# A nanobody against a DUF5679 domain protein

A phenylalanine projects from a strand of the target, a DUF5679 domain-containing protein from an unclassified member of the Parcubacteria group, and side chains from the CDR2 loop of a 123-residue nanobody gather around it. Each mutant of this binder is built on the best design so far and compared with it. All structures are computed rather than measured, as is every verdict on whether a substitution strengthens binding, weakens it or leaves it alone.

Target sequence: MPEIEALCMTCKHDDEAQGKKNMTNVRIEESDGRYSARGDCPDCGSNMFKFMSEGDAKEFAEEAEIEIESGDDE

Starting nanobody: QVQLQESGGGLVQAGGSLRVSCAASGRSVSSLNTAWFRQAPGKEREFLAAMLRGFGPLYGDSVRGRFTISRDYAKNSVDLQLDGLRPEDTAVYYCAATVDDPDSLGDEEFDYWGQGTQVTVSS

Structure prediction before any mutation:
Amino acid sequence: MPEIEALCMTCKHDDEAQGKKNMTNVRIEESDGRYSARGDCPDCGSNMFKFMSEGDAKEFAEEAEIEIESGDDE
Amino acid sequence: QVQLQESGGGLVQAGGSLRVSCAASGRSVSSLNTAWFRQAPGKEREFLAAMLRGFGPLYGDSVRGRFTISRDYAKNSVDLQLDGLRPEDTAVYYCAATVDDPDSLGDEEFDYWGQGTQVTVSS
């Protein structure tokens, strides 16, 4: 199962994890040629976000069998 | 370059609502990655919400479902609607922004900061 590690801003003061968590409920989004992953912290539920290269985003989406969605700027 | 000015803070009773605004000058809010943080005395600065250019809003768990971030293009501001306020929400609320895509939502990723607006929630 593919994973995306990002910083959880709520947990970053936790010495054990240093705030780095593998997202849950991952969605890959694209806007104006920029790609990102968004998901939830498995420990506290805060939203997590990470910009990705096009190659990494497409590789993750294929491996996870999900669609790349359009971002929402409103 | 970019200047941010928060407004809308004040004193409110528990259960009440406030809307804080972050007016930007120098650039359109549509071209900024913007976030709201807060800090109570003696506490670490806490991430509340972010509106990254081209993507939908992101929230910290403590405020998810109670606070709503939005852009007001007519006023060139990023606003945070604070509902269901509790005494533990008492803090200085800071707006922050950057023109570059941040690597994370850490406060160190944001180049521009407002001076803050005080929100005080009485019991």

Numbering is sequential along each chain and follows no antibody scheme. The phenylalanine is target F49, and its partners are binder L52, F55 and L58. The binder's CDR3 meets target L7, M9, K12, R34 and F51, while framework residues extend the interface to target D40 and the stretch from C44 to S46.

## 1. Positions 54, 55, 105 and 108

The first mutant combines G to K at position 54, F to H at position 55, L to Y at position 105 and E to I at position 108. Its predicted affinity, set against the starting design, comes out behind.

Originally, binder G54 hydrogen-bonds through its backbone to target S31, and binder F55 lies among target residues that include E29, S36, F49 and F51. In CDR3, L105 rests on target M9 and E108 forms a salt bridge with target K12. The mutant cannot be placed reliably on the target, so its contacts are unknown, and no single substitution can be blamed.

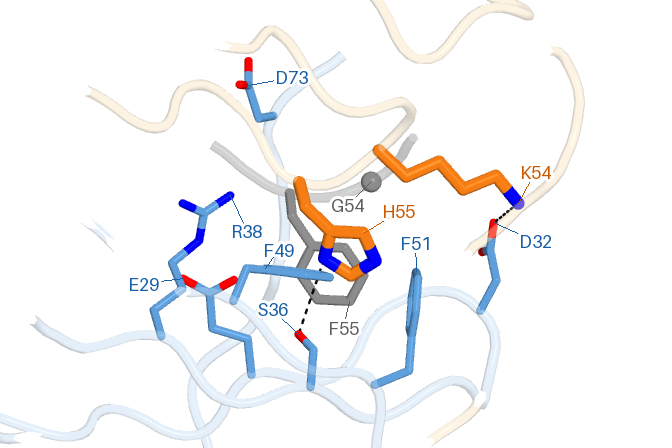
F to H at position 55 and G to K at position 54, with old side chains in gray, new ones in orange and target residues, including E29, S36, F49 and F51, in blue. Only one of the repeated predictions is pictured each time, with dashes for its possible hydrogen bonds; the text follows the consensus of the predictions, so the two can differ.

## 2. Position 104

With S to W at position 104, in CDR3, the nanobody is predicted to bind far more tightly than the starting design.

The serine touches only target L7, whereas the tryptophan spreads over target E5, A6, L7 and K20. Its broad indole ring probably buries strand surface that a serine leaves open. Binder D103 also gains a backbone hydrogen bond to target K50, and binder L52 reaches target F51, although the backbone bond between binder G56 and target D72 is lost. W104 is carried forward.

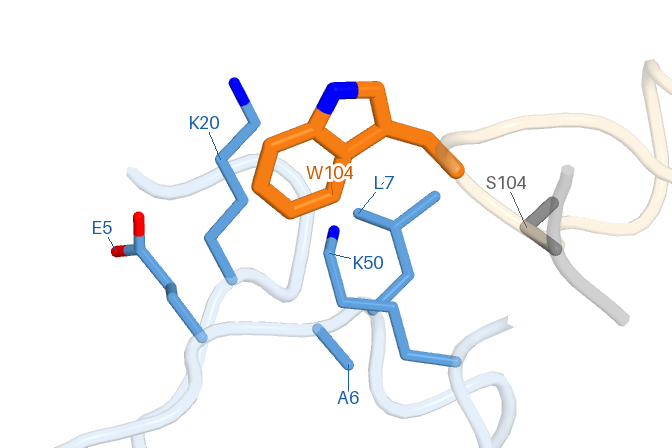
S to W at position 104, with target E5, A6, L7, K20 and K50.

## 3. Position 55

This mutant carries F to Y at position 55, in CDR2. Against the best design so far, it loses on predicted affinity.

The tyrosine hydrogen-bonds to the backbone of target R34 but gives up the phenylalanine's packing against target E30, R34 and Y35. Binder L52 also parts from target F51, and binder E44 from target H13. Accommodating the hydroxyl seems to cost more in fit than the new bond repays, and F55 stays.

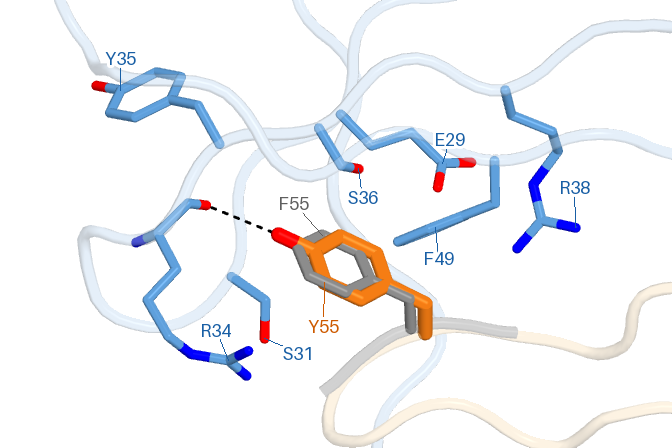
F to Y at position 55, among target residues including R34, Y35, S36 and F49.

## 4. Position 33

The mutant with N to V at position 33, in CDR1, is modelled as a far weaker binder than the best design so far.

The asparagine only grazes target F51, and the valine makes no lasting contact, so direct interactions hardly explain the loss. Elsewhere, binder L105 gains target F49, but binder L52, R53 and D103 lose contacts with target F51, R34 and K50, respectively. Position 33 may help to arrange the neighboring loops, a role for which a β-branched side chain could be poorly shaped.

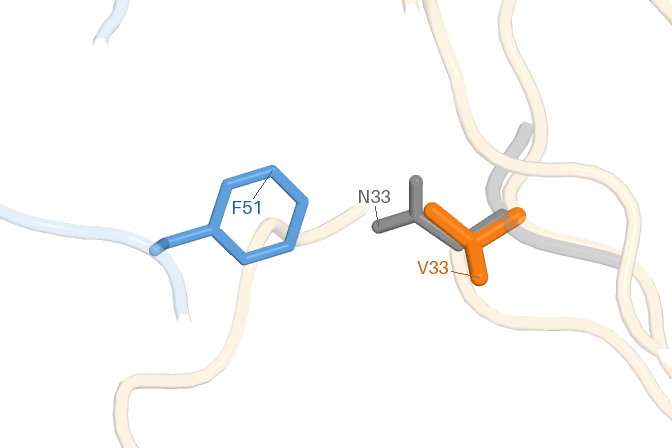
N to V at position 33, beside target F51.

## 5. Position 56

The next substitution is G to H at position 56, in CDR2. The mutant's computed affinity comes out ahead of that of the best design so far.

Glycine offers only a backbone hydrogen bond to target R38. Histidine keeps it, bonds to target E29 through both backbone and side chain, and lies against target E29, G71 and D72. Binder G54 gains a backbone bond to target D72, while binder F55 releases target G71. A ring that can donate a hydrogen bond plausibly suits this acidic patch. H56 is kept alongside W104.

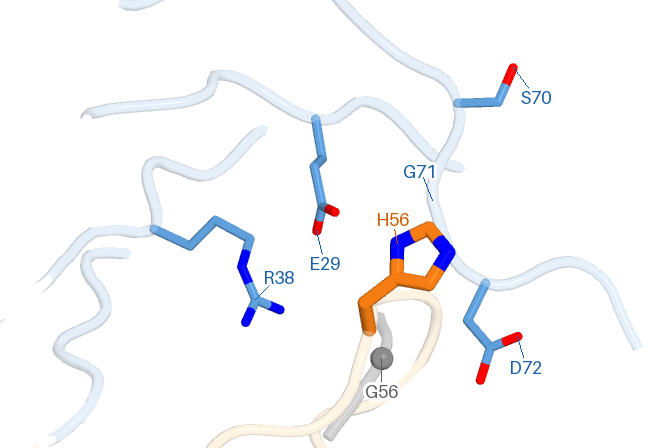
G to H at position 56, with target E29, R38, S70, G71 and D72.

## 6. Position 101

With D to N at position 101, in CDR3, the nanobody is expected to bind much less tightly than the best design so far.

The aspartate forms a salt bridge with target R34 and leans on target F51. No dependable bound arrangement emerges with asparagine. Because the substitution nearly preserves shape while removing the charge, the salt bridge is the likely missing ingredient.

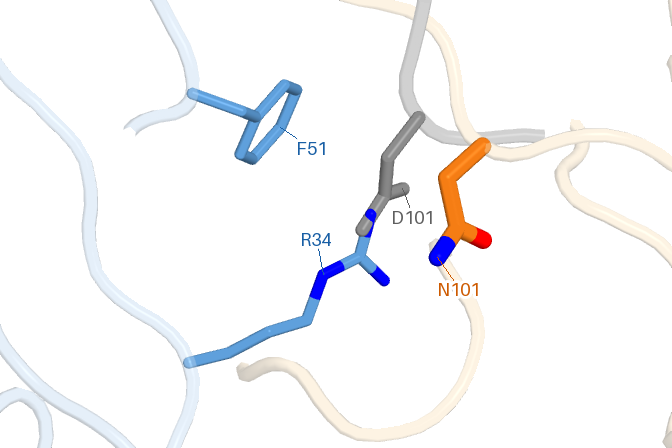
D to N at position 101, with target R34 and F51.

## 7. Position 59

This mutant has Y to M at position 59, in CDR2. Against the best design so far, it loses heavily on predicted affinity.

The tyrosine's backbone hydrogen-bonds to target N47, which the methionine scarcely reaches. The salt bridge from binder R64 to target D40 also disappears, along with packing of binder H56 on target E29 and binder D61 on target G45, though binder F37 gains target M9. Methionine has the same backbone groups, so the aromatic ring probably acts indirectly, holding this segment in position.

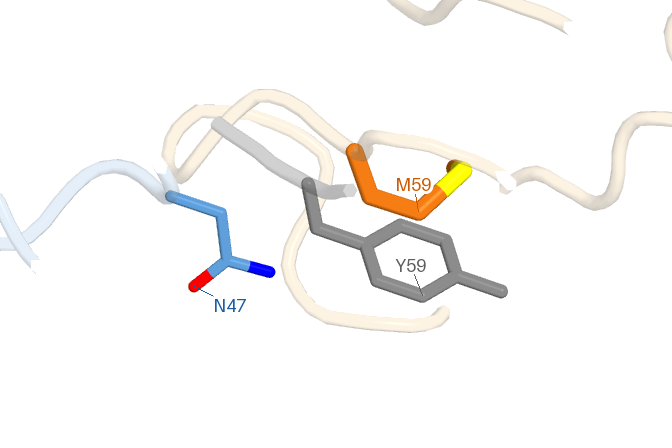
Y to M at position 59, beside target N47.

## 8. Positions 52, 58, 59 and 103

Here L to F at position 52, L to K at position 58, Y to M at position 59 and D to W at position 103 come together. The mutant is predicted to be a far weaker binder than the best design so far.

Before the change, binder L52 touches target F49, and binder L58 lies against target R38, N47 and F49. The backbones of binder Y59 and D103 bond to target N47 and K50, respectively. The mutant's own placement is uncertain. M59, already unfavorable alone, may be enough to explain the result, and a lysine near target R38 could add repulsion.

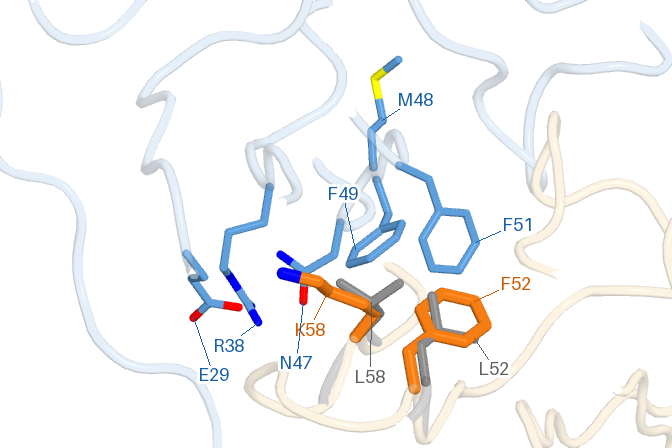
L to K at position 58 and L to F at position 52, laid onto the earlier design's pose near target R38, N47, F49 and F51.

## 9. Position 55

The substitution is F to P at position 55. Set against the best design so far, the modelled affinity falls far behind.

The phenylalanine spans target E29, E30, R34, Y35, S36, F49 and F51. With proline, no trustworthy complex is found. Its small ring presumably cannot fill that space, and its constrained backbone may also distort CDR2.

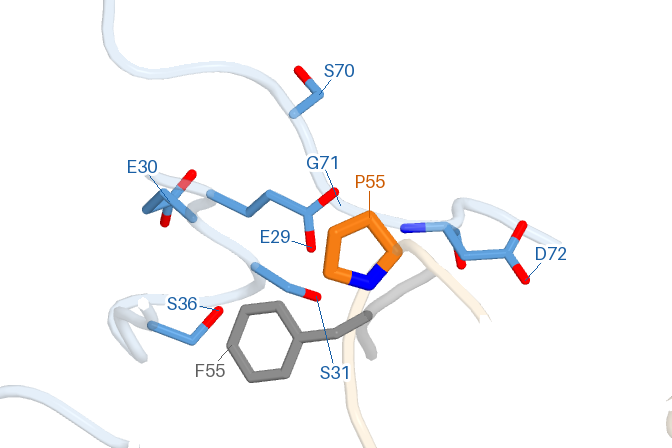
F to P at position 55, superimposed on the earlier design's pose near target E29, E30, S31 and S36.

## 10. Position 104

With W to Q at position 104, the nanobody is computed to bind far less tightly than the best design so far.

The indole covering target E5, A6, L7 and K20 is removed, and the mutant has no well-defined position on the target. Glutamine, like the original serine, is polar and lacks a broad flat face. Both results suggest that this patch rewards a large packing surface.

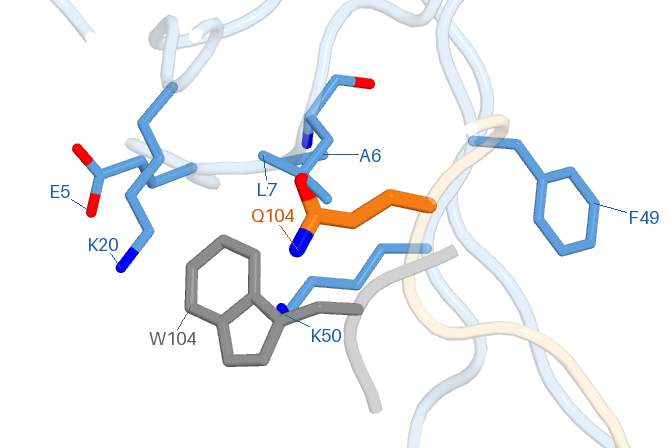
W to Q at position 104, laid onto the earlier design's pose near target E5, A6, L7 and K20.

## 11. Position 102

This mutant carries P to G at position 102, in CDR3. It loses to the best design so far on predicted affinity.

Proline sits against target F51, whereas glycine only brushes it, and the backbone bond from binder D103 to target K50 is lost. Less nonpolar surface and a more flexible loop could both contribute.

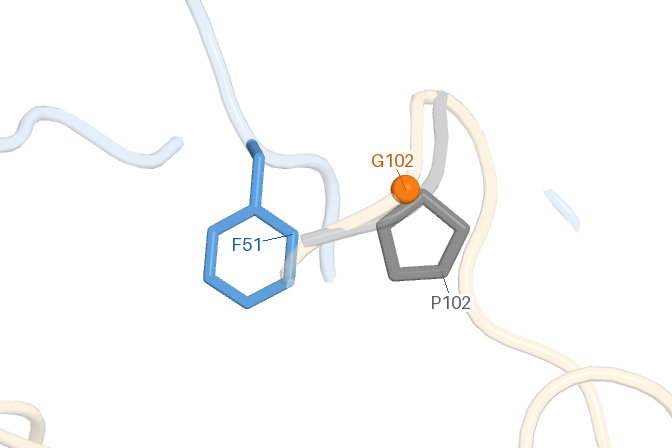
P to G at position 102, beside target F51.

## 12. Position 52

The mutant with L to G at position 52, in CDR2, is expected to be a much weaker binder than the best design so far.

The leucine rests on target F49. Without it, the complex cannot be modelled with confidence. Removing the side chain probably leaves a gap over the nonpolar center of the site.

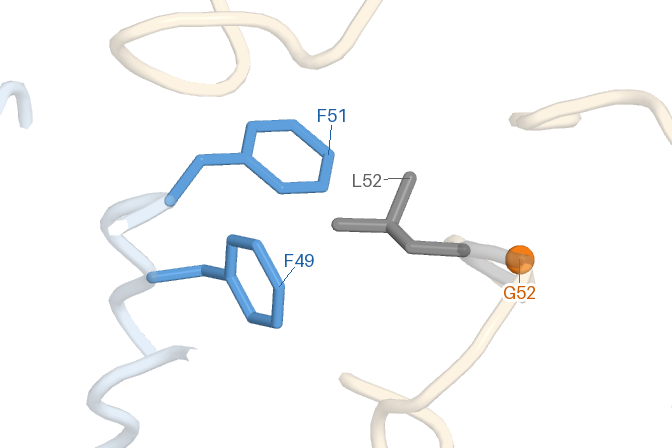
L to G at position 52, overlaid on the earlier design's pose with target F49 and F51.

## 13. Position 55

F to H at position 55 now appears on its own. Its predicted affinity comes out far behind that of the best design so far.

The phenylalanine reaches from target E29 to target F49 and F51, while the histidine mutant yields no reliable contacts to compare. Histidine is aromatic but smaller and more polar. Taken with tyrosine and proline, it suggests that this space prefers a full-sized, wholly nonpolar ring.

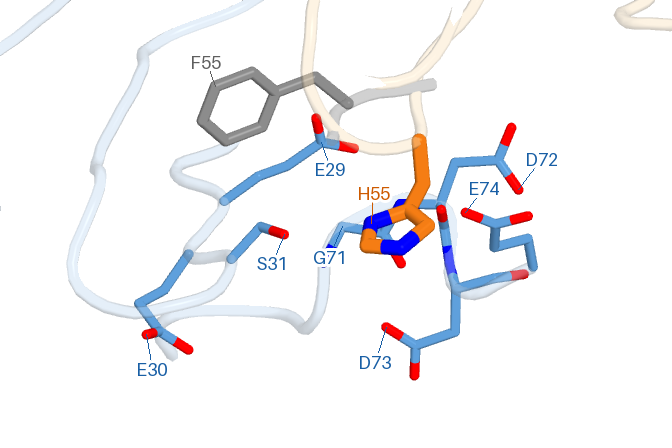
F to H at position 55, laid onto the earlier design's pose near target E29, E30, S31 and G71 to E74.

## 14. Position 54

With G to I at position 54, in CDR2, the nanobody is predicted to bind far less tightly than the best design so far.

Glycine pairs with the backbone of target D72. Isoleucine instead makes a backbone bond to target S31 and presses on target R34, while binder R53 loses both its backbone bond and its packing there. Binder D103 loses its bond to target K50, although binder L105 gains target F49. The bulky side chain appears to disturb a stretch of loop that glycine fits easily.

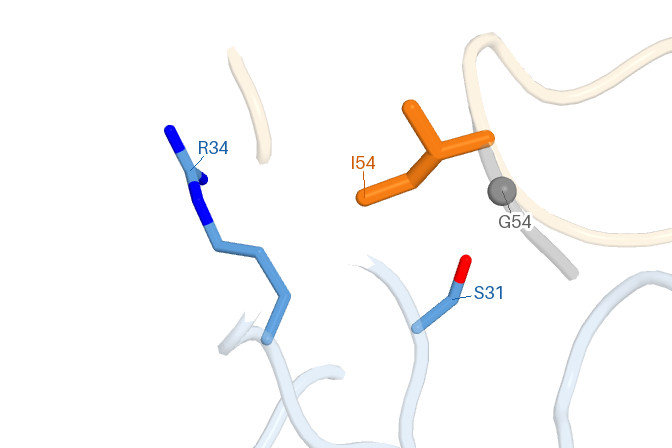
G to I at position 54, with target S31 and R34.

## 15. Positions 33, 52, 105 and 107

This mutant joins N to H at position 33, L to F at position 52, L to I at position 105 and D to K at position 107. Against the best design so far, it wins on predicted affinity.

Binder H33 settles against target F51, which the asparagine only skimmed, and binder F52 covers target F51 as well as F49. Binder I105 turns the leucine's glancing contacts with target M9, F49 and F51 into packing, and binder W104 extends to target K50. On the other hand, binder K107 gives up the aspartate's salt bridge with target K12 and just brushes target M9, and binder R53 loses its packing on target R34.

Fuller coverage of the target's phenylalanines plausibly outweighs these losses, but no substitution can be credited alone. The result does show that F52, also present in mutant 8, can be accommodated. All four substitutions are carried forward.

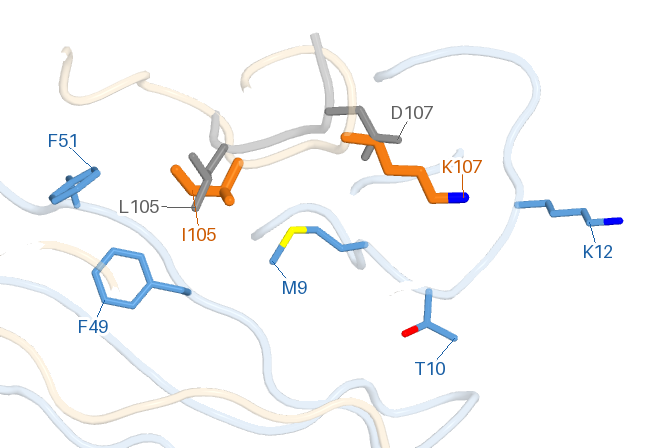
L to I at position 105 and D to K at position 107, with target M9, T10, K12, F49 and F51.

## 16. Positions 50, 58, 59 and 105

The substitutions are A to Q at position 50, L to G at position 58, Y to F at position 59 and I to V at position 105. The mutant is modelled as a far weaker binder than the best design so far.

Beforehand, binder A50 has no persistent target contact, and binder Y59 bonds to target N47. Binder L58 covers target R38, N47 and F49, and binder I105 covers target M9, F49 and F51. The mutant finds no convincing placement. Trimming positions 58 and 105 may uncover target F49, but the four effects cannot be separated, and none of the substitutions is kept.

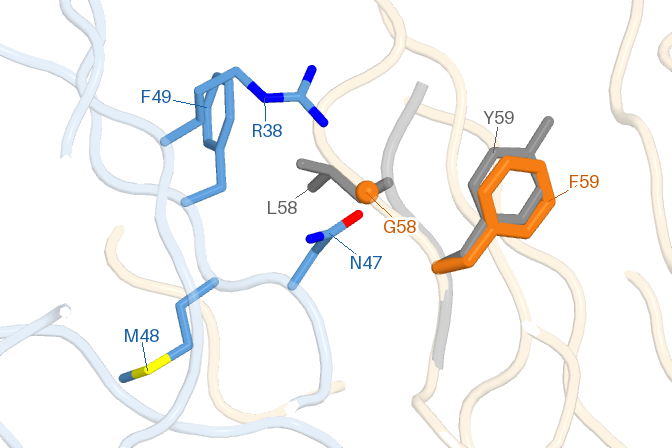
L to G at position 58 and Y to F at position 59, laid onto the earlier design's pose with target R38, N47, M48 and F49.

## What the target wants from a binder

The best design overall is mutant 15, predicted to bind far better than the start, with a confidently modelled interface. It differs from the starting nanobody by H33, F52, H56, W104, I105 and K107.

Final sequence: QVQLQESGGGLVQAGGSLRVSCAASGRSVSSLHTAWFRQAPGKEREFLAAMFRGFHPLYGDSVRGRFTISRDYAKNSVDLQLDGLRPEDTAVYYCAATVDDPDWIGKEEFDYWGQGTQVTVSS

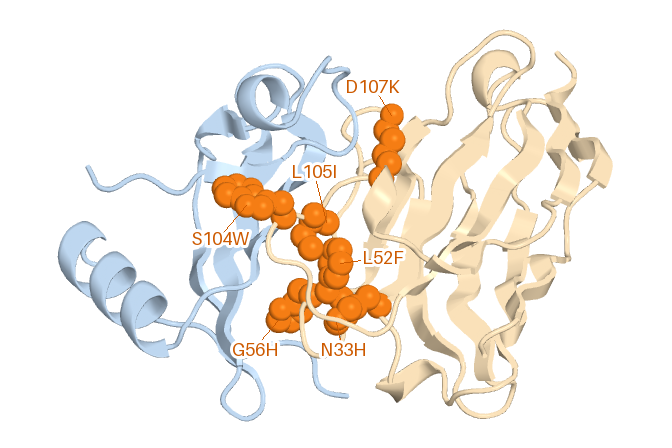
The whole final complex, with the target in pale blue, the binder in pale orange and the side chains that differ from the start as orange spheres.

The predictions favor a largely nonpolar cover over target F49 and F51, built from binder F55, a substantial hydrophobic side chain at position 52, and P102. Binder H33, L58 and I105 complete that cover, although their contributions are tested only in combinations. Two additions are favored individually: tryptophan at position 104, across target E5, A6, L7 and K20, and histidine at position 56, beside target E29 and D72.

Around this core, the predictions favor a negative charge at binder position 101 opposite target R34, glycine at position 54, and tyrosine at position 59, where the backbone meets target N47. They disfavor tyrosine, histidine or proline at position 55, glycine at 52 or 102, and serine or glutamine at 104. They also argue against valine at 33, isoleucine at 54 and methionine at 59, positions where the original residue offers the target little side-chain contact yet may shape the loops that carry the interface.